Q: The target is a YhgA-like transposase, possibly just one domain of it: MSKKFTPTPHDSVFKQFLSEKETAKDFFDIWLPDEIKALCDLDSLKVESGSFIDSEMKNYQSDILYSVRTSKGNGYIYVLIEHQSTPDKLMAWRLMRYSMAAMQKHLEAGNKQLPLVFPILFYCGEQSPYPYSTDWFDCFSGRDIAEKIYTKPFRLVDVTTLDG

The starting design is a 69-residue minibinder: SKEEEIEAIIEAMVKIMEKFLRALMRQQLEESGASEEDKEELRKYFEAIIERLLARFRALLERIFKAQQ

Predicted structure:
């Protein structure tokens, strides 16, 4: 509520801060889980141009995409910065969708395989702690079924191998 | 005064960033699975990074707010 009456330059300051490579490297040295950090060569970190934020969300959110070499090929770290105090109930879905947008951009650049993309939310809201699940499967009303659907190979009906 | 207002804003933002970075450090140390000896060494390492980040953050804020006169 109060954030609507005093648009804050603080949110853009966080993006400016994290857009500098050496600052981002230091931040990720603290912030990244050990298993992800072990995959990444943080000296290769590079800020990429562009933004995946929906046009209607630009007053509330900003993002930074970083490319990074990993032991599994070139990958990305994707940081979403939420400027507003009203948390998004479907943020875990939004981060997944924007991560897939980064994957698609990677393919459109001529790459032949999907990259690893590690999403991070920088939450700048007034409600503490962050009130929603960080697991996108919790966005479904039928979580158990969603897990079965989206973590398994898709069902193939191959008519070219059917006997006549 | 305007100068005093700007300094207060900068100090408040730096304090918020420090609390955030220290909370992240505590979480990382708790989740690391490291020995107590290794945790102490990690703490010293992270504290040096935090000090460096806070200095950069303050310098950025000073450039932004004080350049507006």

How does it sit on the target?

A: Every structure and change in binding described here is predicted, not measured. Two binder helices cover a hydrophobic patch. On helix 1, M13, M17, F20, L21 and L24 meet target residues including V13, F14, F17, F27 and W31. Helix 2 lays L53, F57 and L60 against target F17, while its R52 and R56 form salt bridges with target D26.

Q: The first round changes the binder's Q to R at position 28 and F to Y at position 65. How does that look for binding?

A: Promising: predicted binding improves, and both substitutions are kept. On helix 1, R28 retains glutamine's hydrogen bonds to the backbone of target I30 and L32 and adds a salt bridge with D34, despite the target's nearby K37. Position 65 makes no steady contact before or after. The salt bridge may explain the gain, but neither substitution is tested alone.

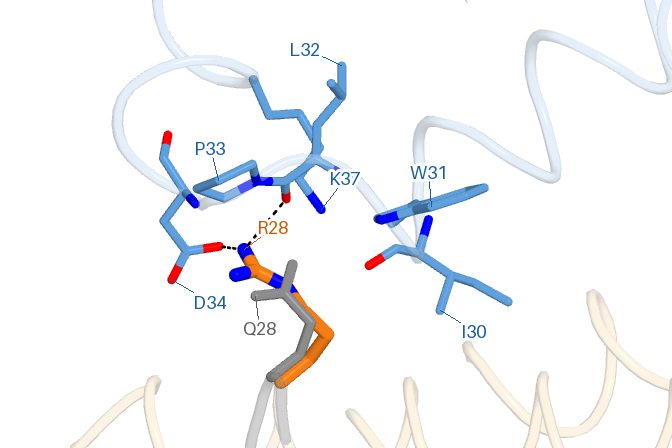
Q to R at position 28, with the old side chain gray, the new one orange, and target residues including I30, L32, D34 and K37 blue. In every panel, a dashed line is a polar contact in that particular model; the text goes by what most predictions agree on, which may be fewer bonds.

Q: Against the best design so far, does F to A at position 20 with F to M at position 57 bind tighter or looser?

A: Looser, in the prediction. Alanine cannot reach target F27, W31 and F122 as binder F20 does, and M57 keeps target F14 and F17 but loses V13. Either lost ring could be responsible.

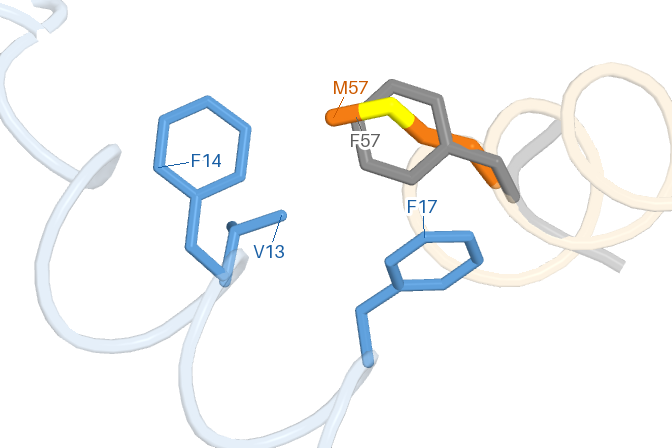
F to M at position 57, beside target V13, F14 and F17.

Q: Does F to Y at position 57 leave affinity intact?

A: Yes, predicted affinity is about the same, so F57 stays. Tyrosine holds target F17 while giving up V13 and F14, which suggests some tolerance at this helix 2 position.

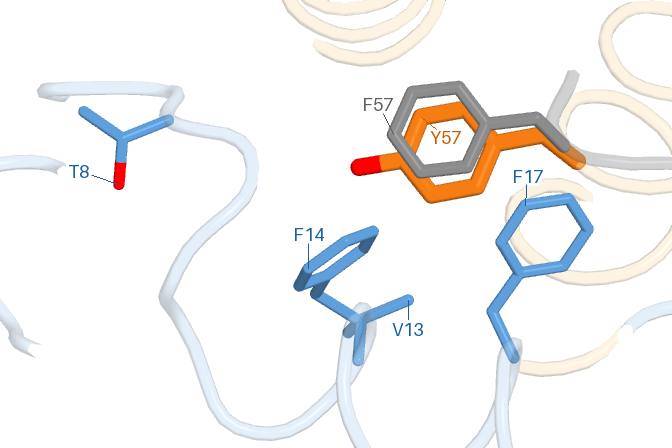
F to Y at position 57, with target T8, V13, F14 and F17.

Q: Should L to H at position 24 with I to Y at position 49 enhance or reduce affinity?

A: The pair is expected to reduce it greatly, and no reliable bound arrangement emerges. Binder L24 normally rests on target I30 and W31, and binder I49 on target D26, D29 and I30. Polar rings may fit poorly around that isoleucine, though the two effects cannot be separated.

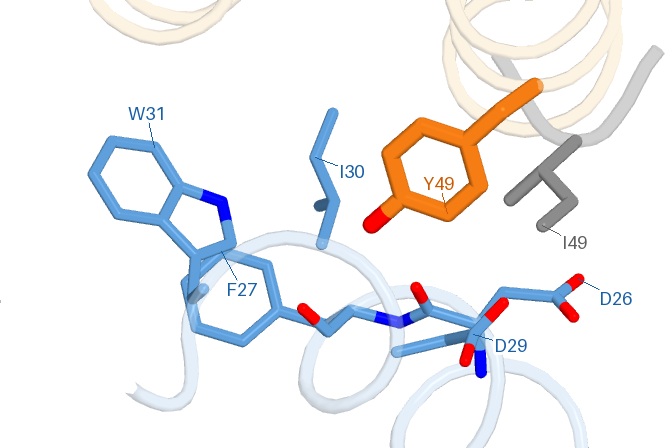
I to Y at position 49, with target D26, F27, D29, I30 and W31.

Q: Is R to W at position 28 a favorable change?

A: No, it is predicted to be strongly unfavorable, and the binder's placement becomes uncertain. A rigid indole probably cannot reproduce arginine's hydrogen bonds to the target backbone, and it has no charge to offer target D34.

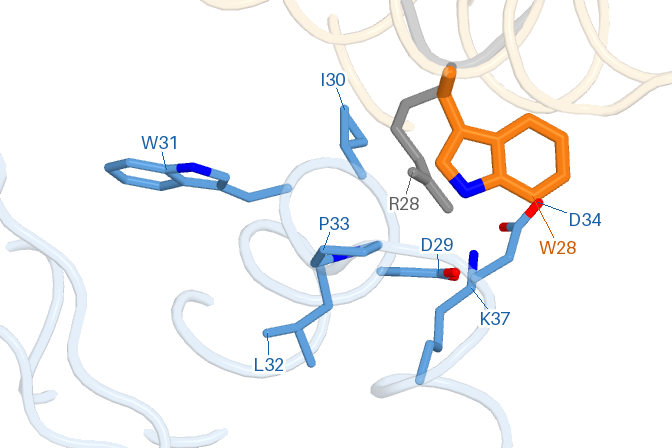
R to W at position 28, laid onto the earlier design's pose, with target residues including I30, L32 and D34.

Q: How does L to Q at position 21 look?

A: Poor; modelled binding deteriorates. Both side chains reach target F27 from helix 1, so the likely cost is setting a polar amide against a hydrophobic ring.

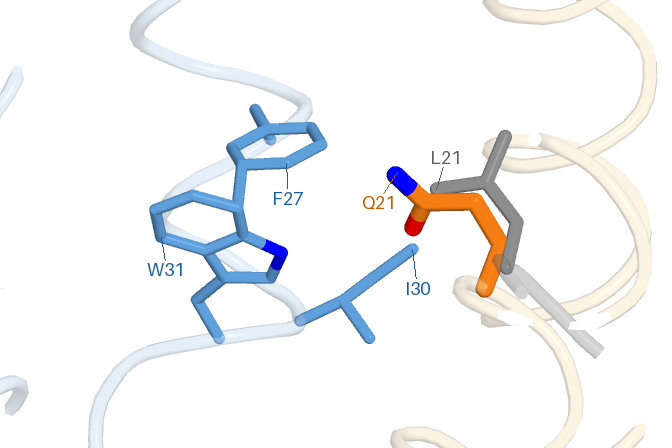
L to Q at position 21, near target F27, I30 and W31.

Q: Is the binder tighter or looser with L to E at position 61?

A: It is computed to be looser. Leucine, late in helix 2, only grazes target V13. Glutamate touches it more, but a charge probably sits badly on that nonpolar surface. Binder F20 also loses target W31, and binder L24 loses target I30.

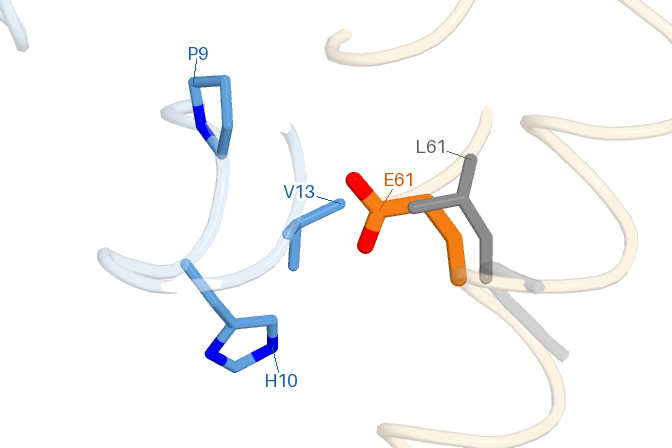
L to E at position 61, with target P9, H10 and V13.

Q: Does affinity survive L to I at position 24 with R to H at position 52?

A: No, predicted affinity drops. Binder I24 still meets target I30 and W31, whereas H52 hardly reaches target D26, and arginine's salt bridge is gone. That loss is a plausible cause, though isoleucine's different shape may contribute.

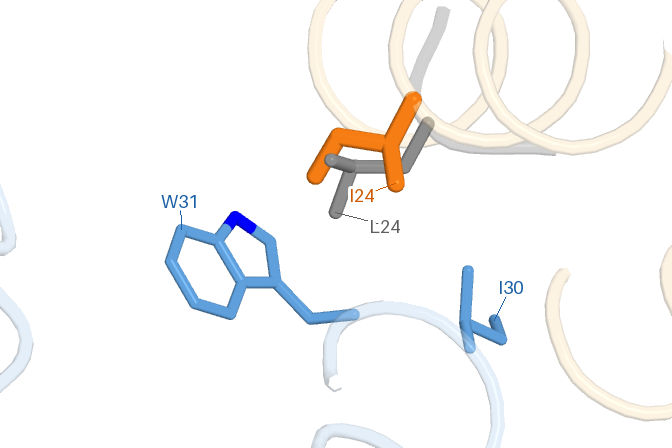
L to I at position 24, beside target I30 and W31.

Q: Is I to F at position 9 expected to enhance or reduce affinity?

A: It is expected to enhance it, and this becomes the best design so far. Isoleucine just brushes target P7, while phenylalanine lies along P7, T8 and P9 of that loop. Aromatic rings often stack well on proline. Earlier in helix 1, K2 and E5 gain contact with target F5, including a hydrogen bond from the glutamate to its backbone.

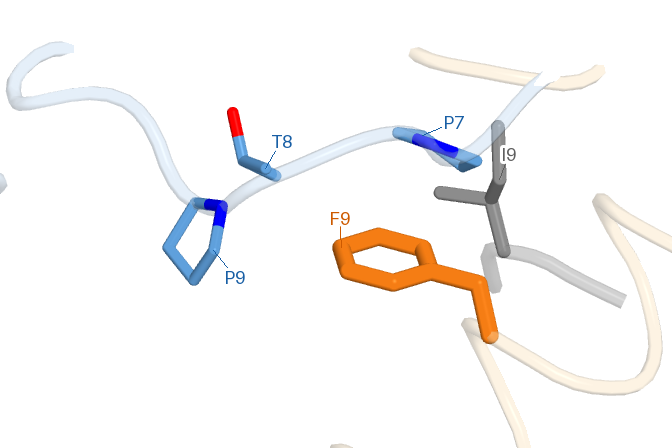
I to F at position 9, with target P7, T8 and P9.

Q: Is K to R at position 2 favorable?

A: It is neutral in the prediction, so K2 stays. Arginine gives up lysine's contact with target F5, suggesting that this contact at the binder's tip matters little.

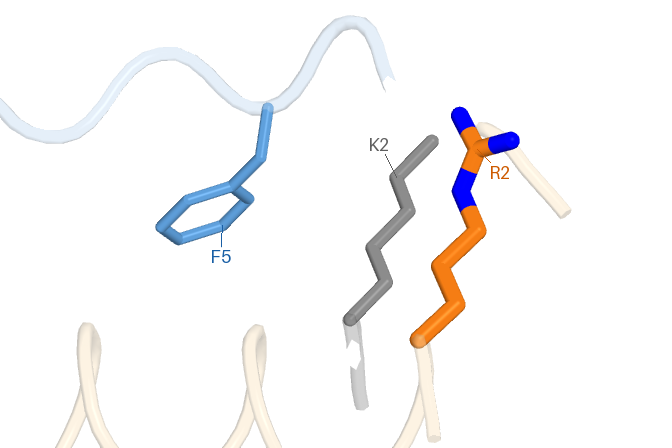
K to R at position 2, near target F5.

Q: How does a round with I to H at position 49 and I to M at position 50 look?

A: Very poor; predicted binding deteriorates sharply. Binder H49 gains a hydrogen bond to target D29 and touches I30, but M50 loses its own hold on that target isoleucine. Binder F9 also slips off target T8 and P9. The new hydrogen bond apparently cannot offset the disturbed packing.

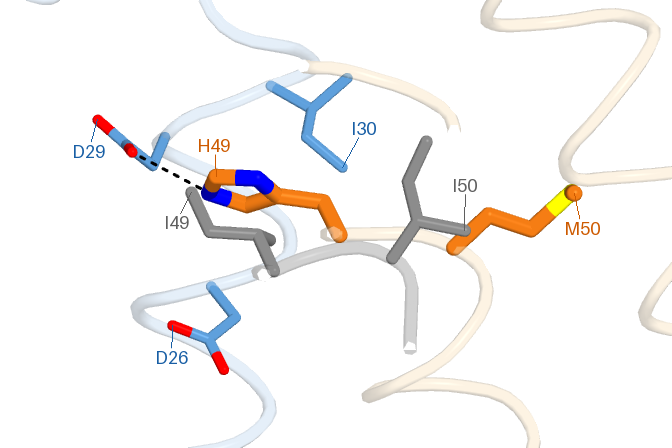
I to H at position 49 and I to M at position 50, with target D26, D29 and I30.

Q: Does I to L at position 50 make a tighter or looser binder?

A: A looser one, as modelled. Leucine loses the contact with target I30, and the start of helix 1 loses some of its hold on target F5. The two side chains are the same size, so their branching probably matters.

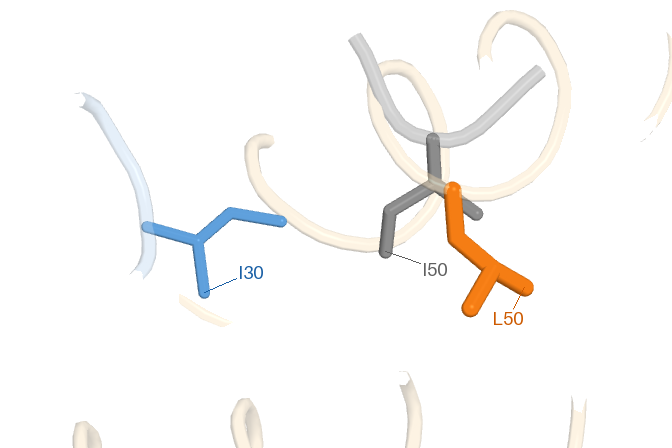
I to L at position 50, beside target I30.

Q: Does L to W at position 53 leave affinity intact?

A: No, computed affinity falls steeply, with no dependable picture of the complex. Binder L53 nestles among target F17, T23, D26 and F27, where tryptophan is probably too large.

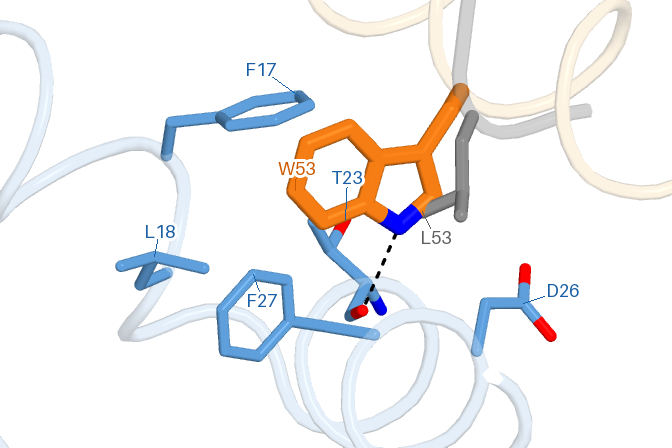
L to W at position 53, with target F17, L18, T23, D26 and F27.

Q: Should L to F at position 61 raise or lower affinity?

A: It is expected to lower it. Like glutamate, phenylalanine touches target V13 more than leucine does, yet fares worse. Charge therefore cannot be the whole story here, and the contacts do not explain the preference.

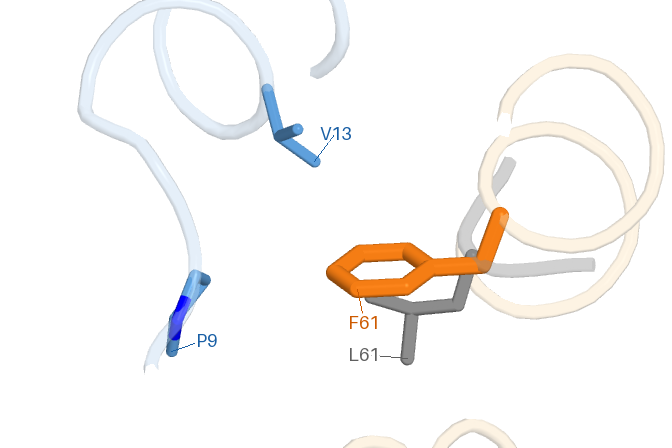
L to F at position 61, near target P9 and V13.

Q: Is I to G at position 16 favorable?

A: Yes, it is predicted to be favorable, and it joins the best design so far. Neither residue makes steady contact with the target, and glycine usually destabilizes helices, so this gain in helix 1 is unexplained.

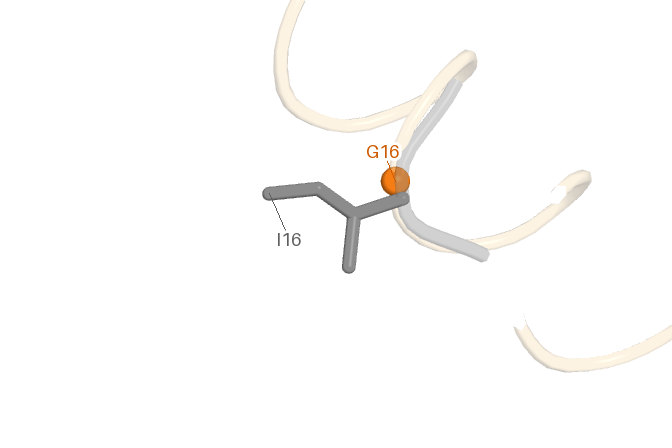
I to G at position 16, with no target residue close enough to draw.

Q: How do I to K at position 49 and R to L at position 56 look together?

A: Very poor; modelled binding is far weaker. Binder K49 forms salt bridges with target D26 and D29. However, L56 only skims target F17 and T23, losing arginine's bridge to D26 and its hydrogen bond to the target backbone at E22. Binder I50 and L53 also lose packing. New charge pairs seem unable to replace the old arrangement.

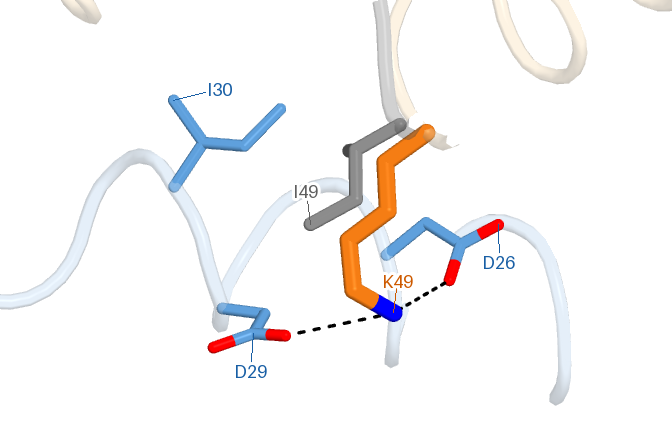
I to K at position 49, with target D26, D29 and I30.

Q: Is binding tighter or looser with F to Q at position 9?

A: It is predicted to be looser. Glutamine lets go of target P7, T8 and P9, and binder E5 loses its hydrogen bond to target F5. This supports the idea that the ring anchors that loop.

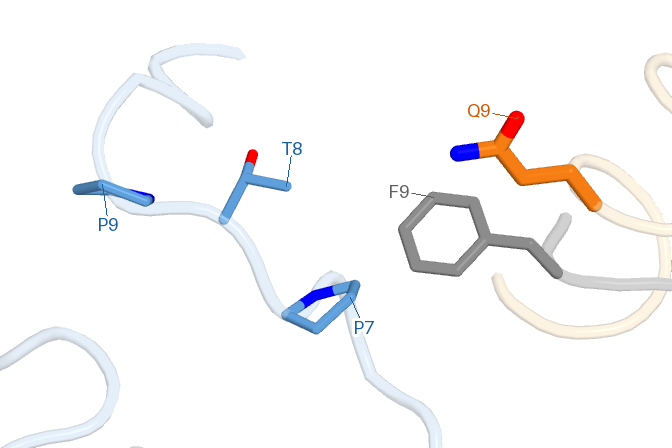
F to Q at position 9, with target P7, T8 and P9.

Q: Does F to L at position 9 with F to Y at position 57 preserve affinity?

A: No, computed affinity drops. Binder L9 loses the target's proline loop, and Y57 again keeps only target F17. Tyrosine alone is neutral in an earlier round, so leucine is the likelier cause, suggesting that hydrophobicity alone is not enough at position 9.

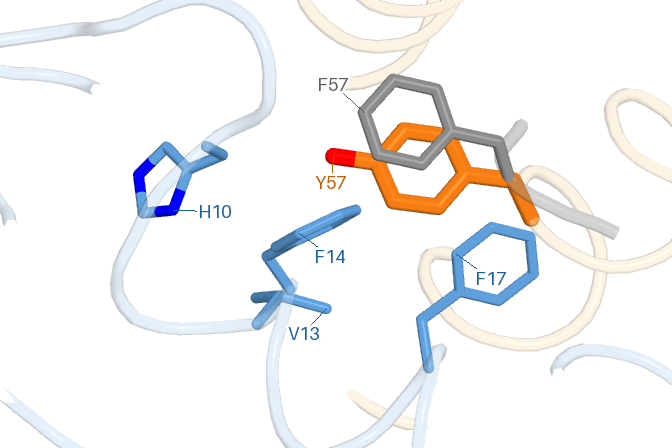
F to Y at position 57, with target H10, V13, F14 and F17.

Q: Is R to Y at position 28 expected to enhance or reduce affinity?

A: It is expected to reduce it greatly. Tyrosine leans on target D34 but loses arginine's hydrogen bonds to the backbone of target I30, W31 and L32. As with tryptophan, a ring seems a poor replacement for a flexible hydrogen-bond donor.

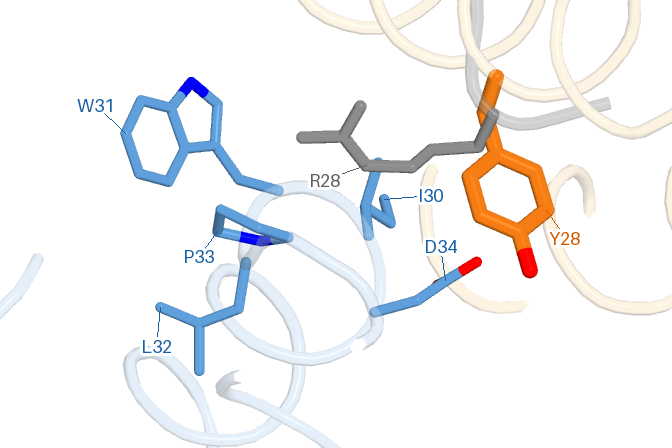
R to Y at position 28, with target I30, W31, L32, P33 and D34.

Q: Which design is best overall?

A: The one carrying Q to R at position 28, F to Y at position 65, I to F at position 9 and I to G at position 16: SKEEEIEAFIEAMVKGMEKFLRALMRQRLEESGASEEDKEELRKYFEAIIERLLARFRALLERIYKAQQ

It is predicted to bind far better than the start, with a confidently modelled interface. In this design, Y65 touches target P7 and V13 and hydrogen-bonds to the backbone of target T8.

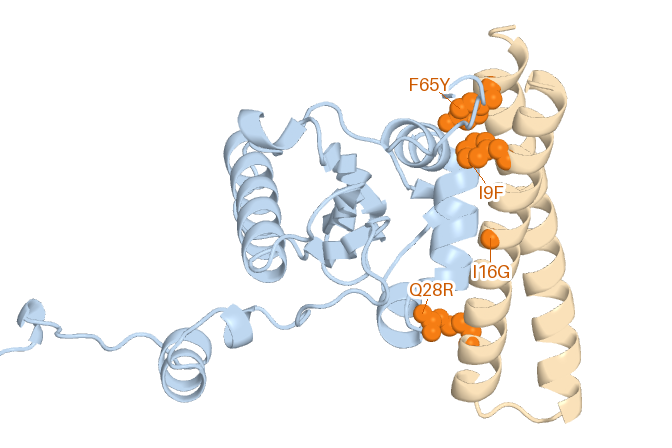
The final complex, with the target pale blue, the binder pale orange, and side chains that differ from the start as orange spheres.

Q: What does this target want from a binder?

A: The predictions favor a closely fitted hydrophobic center, with binder F20, L21, L24, I50, L53 and F57 covering the target surface around F17, F27, I30 and W31. Position 57 also tolerates tyrosine. Around that center, they favor phenylalanine at binder position 9 for the target's proline loop, arginine at 28 for the target backbone from I30 to L32, and arginines at 52 and 56 for target D26. The evidence for positions 20, 24, 52 and 56, and for keeping binder I49, comes from paired substitutions and is less certain.

The predictions disfavor bulky rings at binder positions 28 and 53, glutamine at 9 or 21, leucine at 50, and glutamate or phenylalanine at 61. They also argue against trading established packing for an extra hydrogen bond or salt bridge.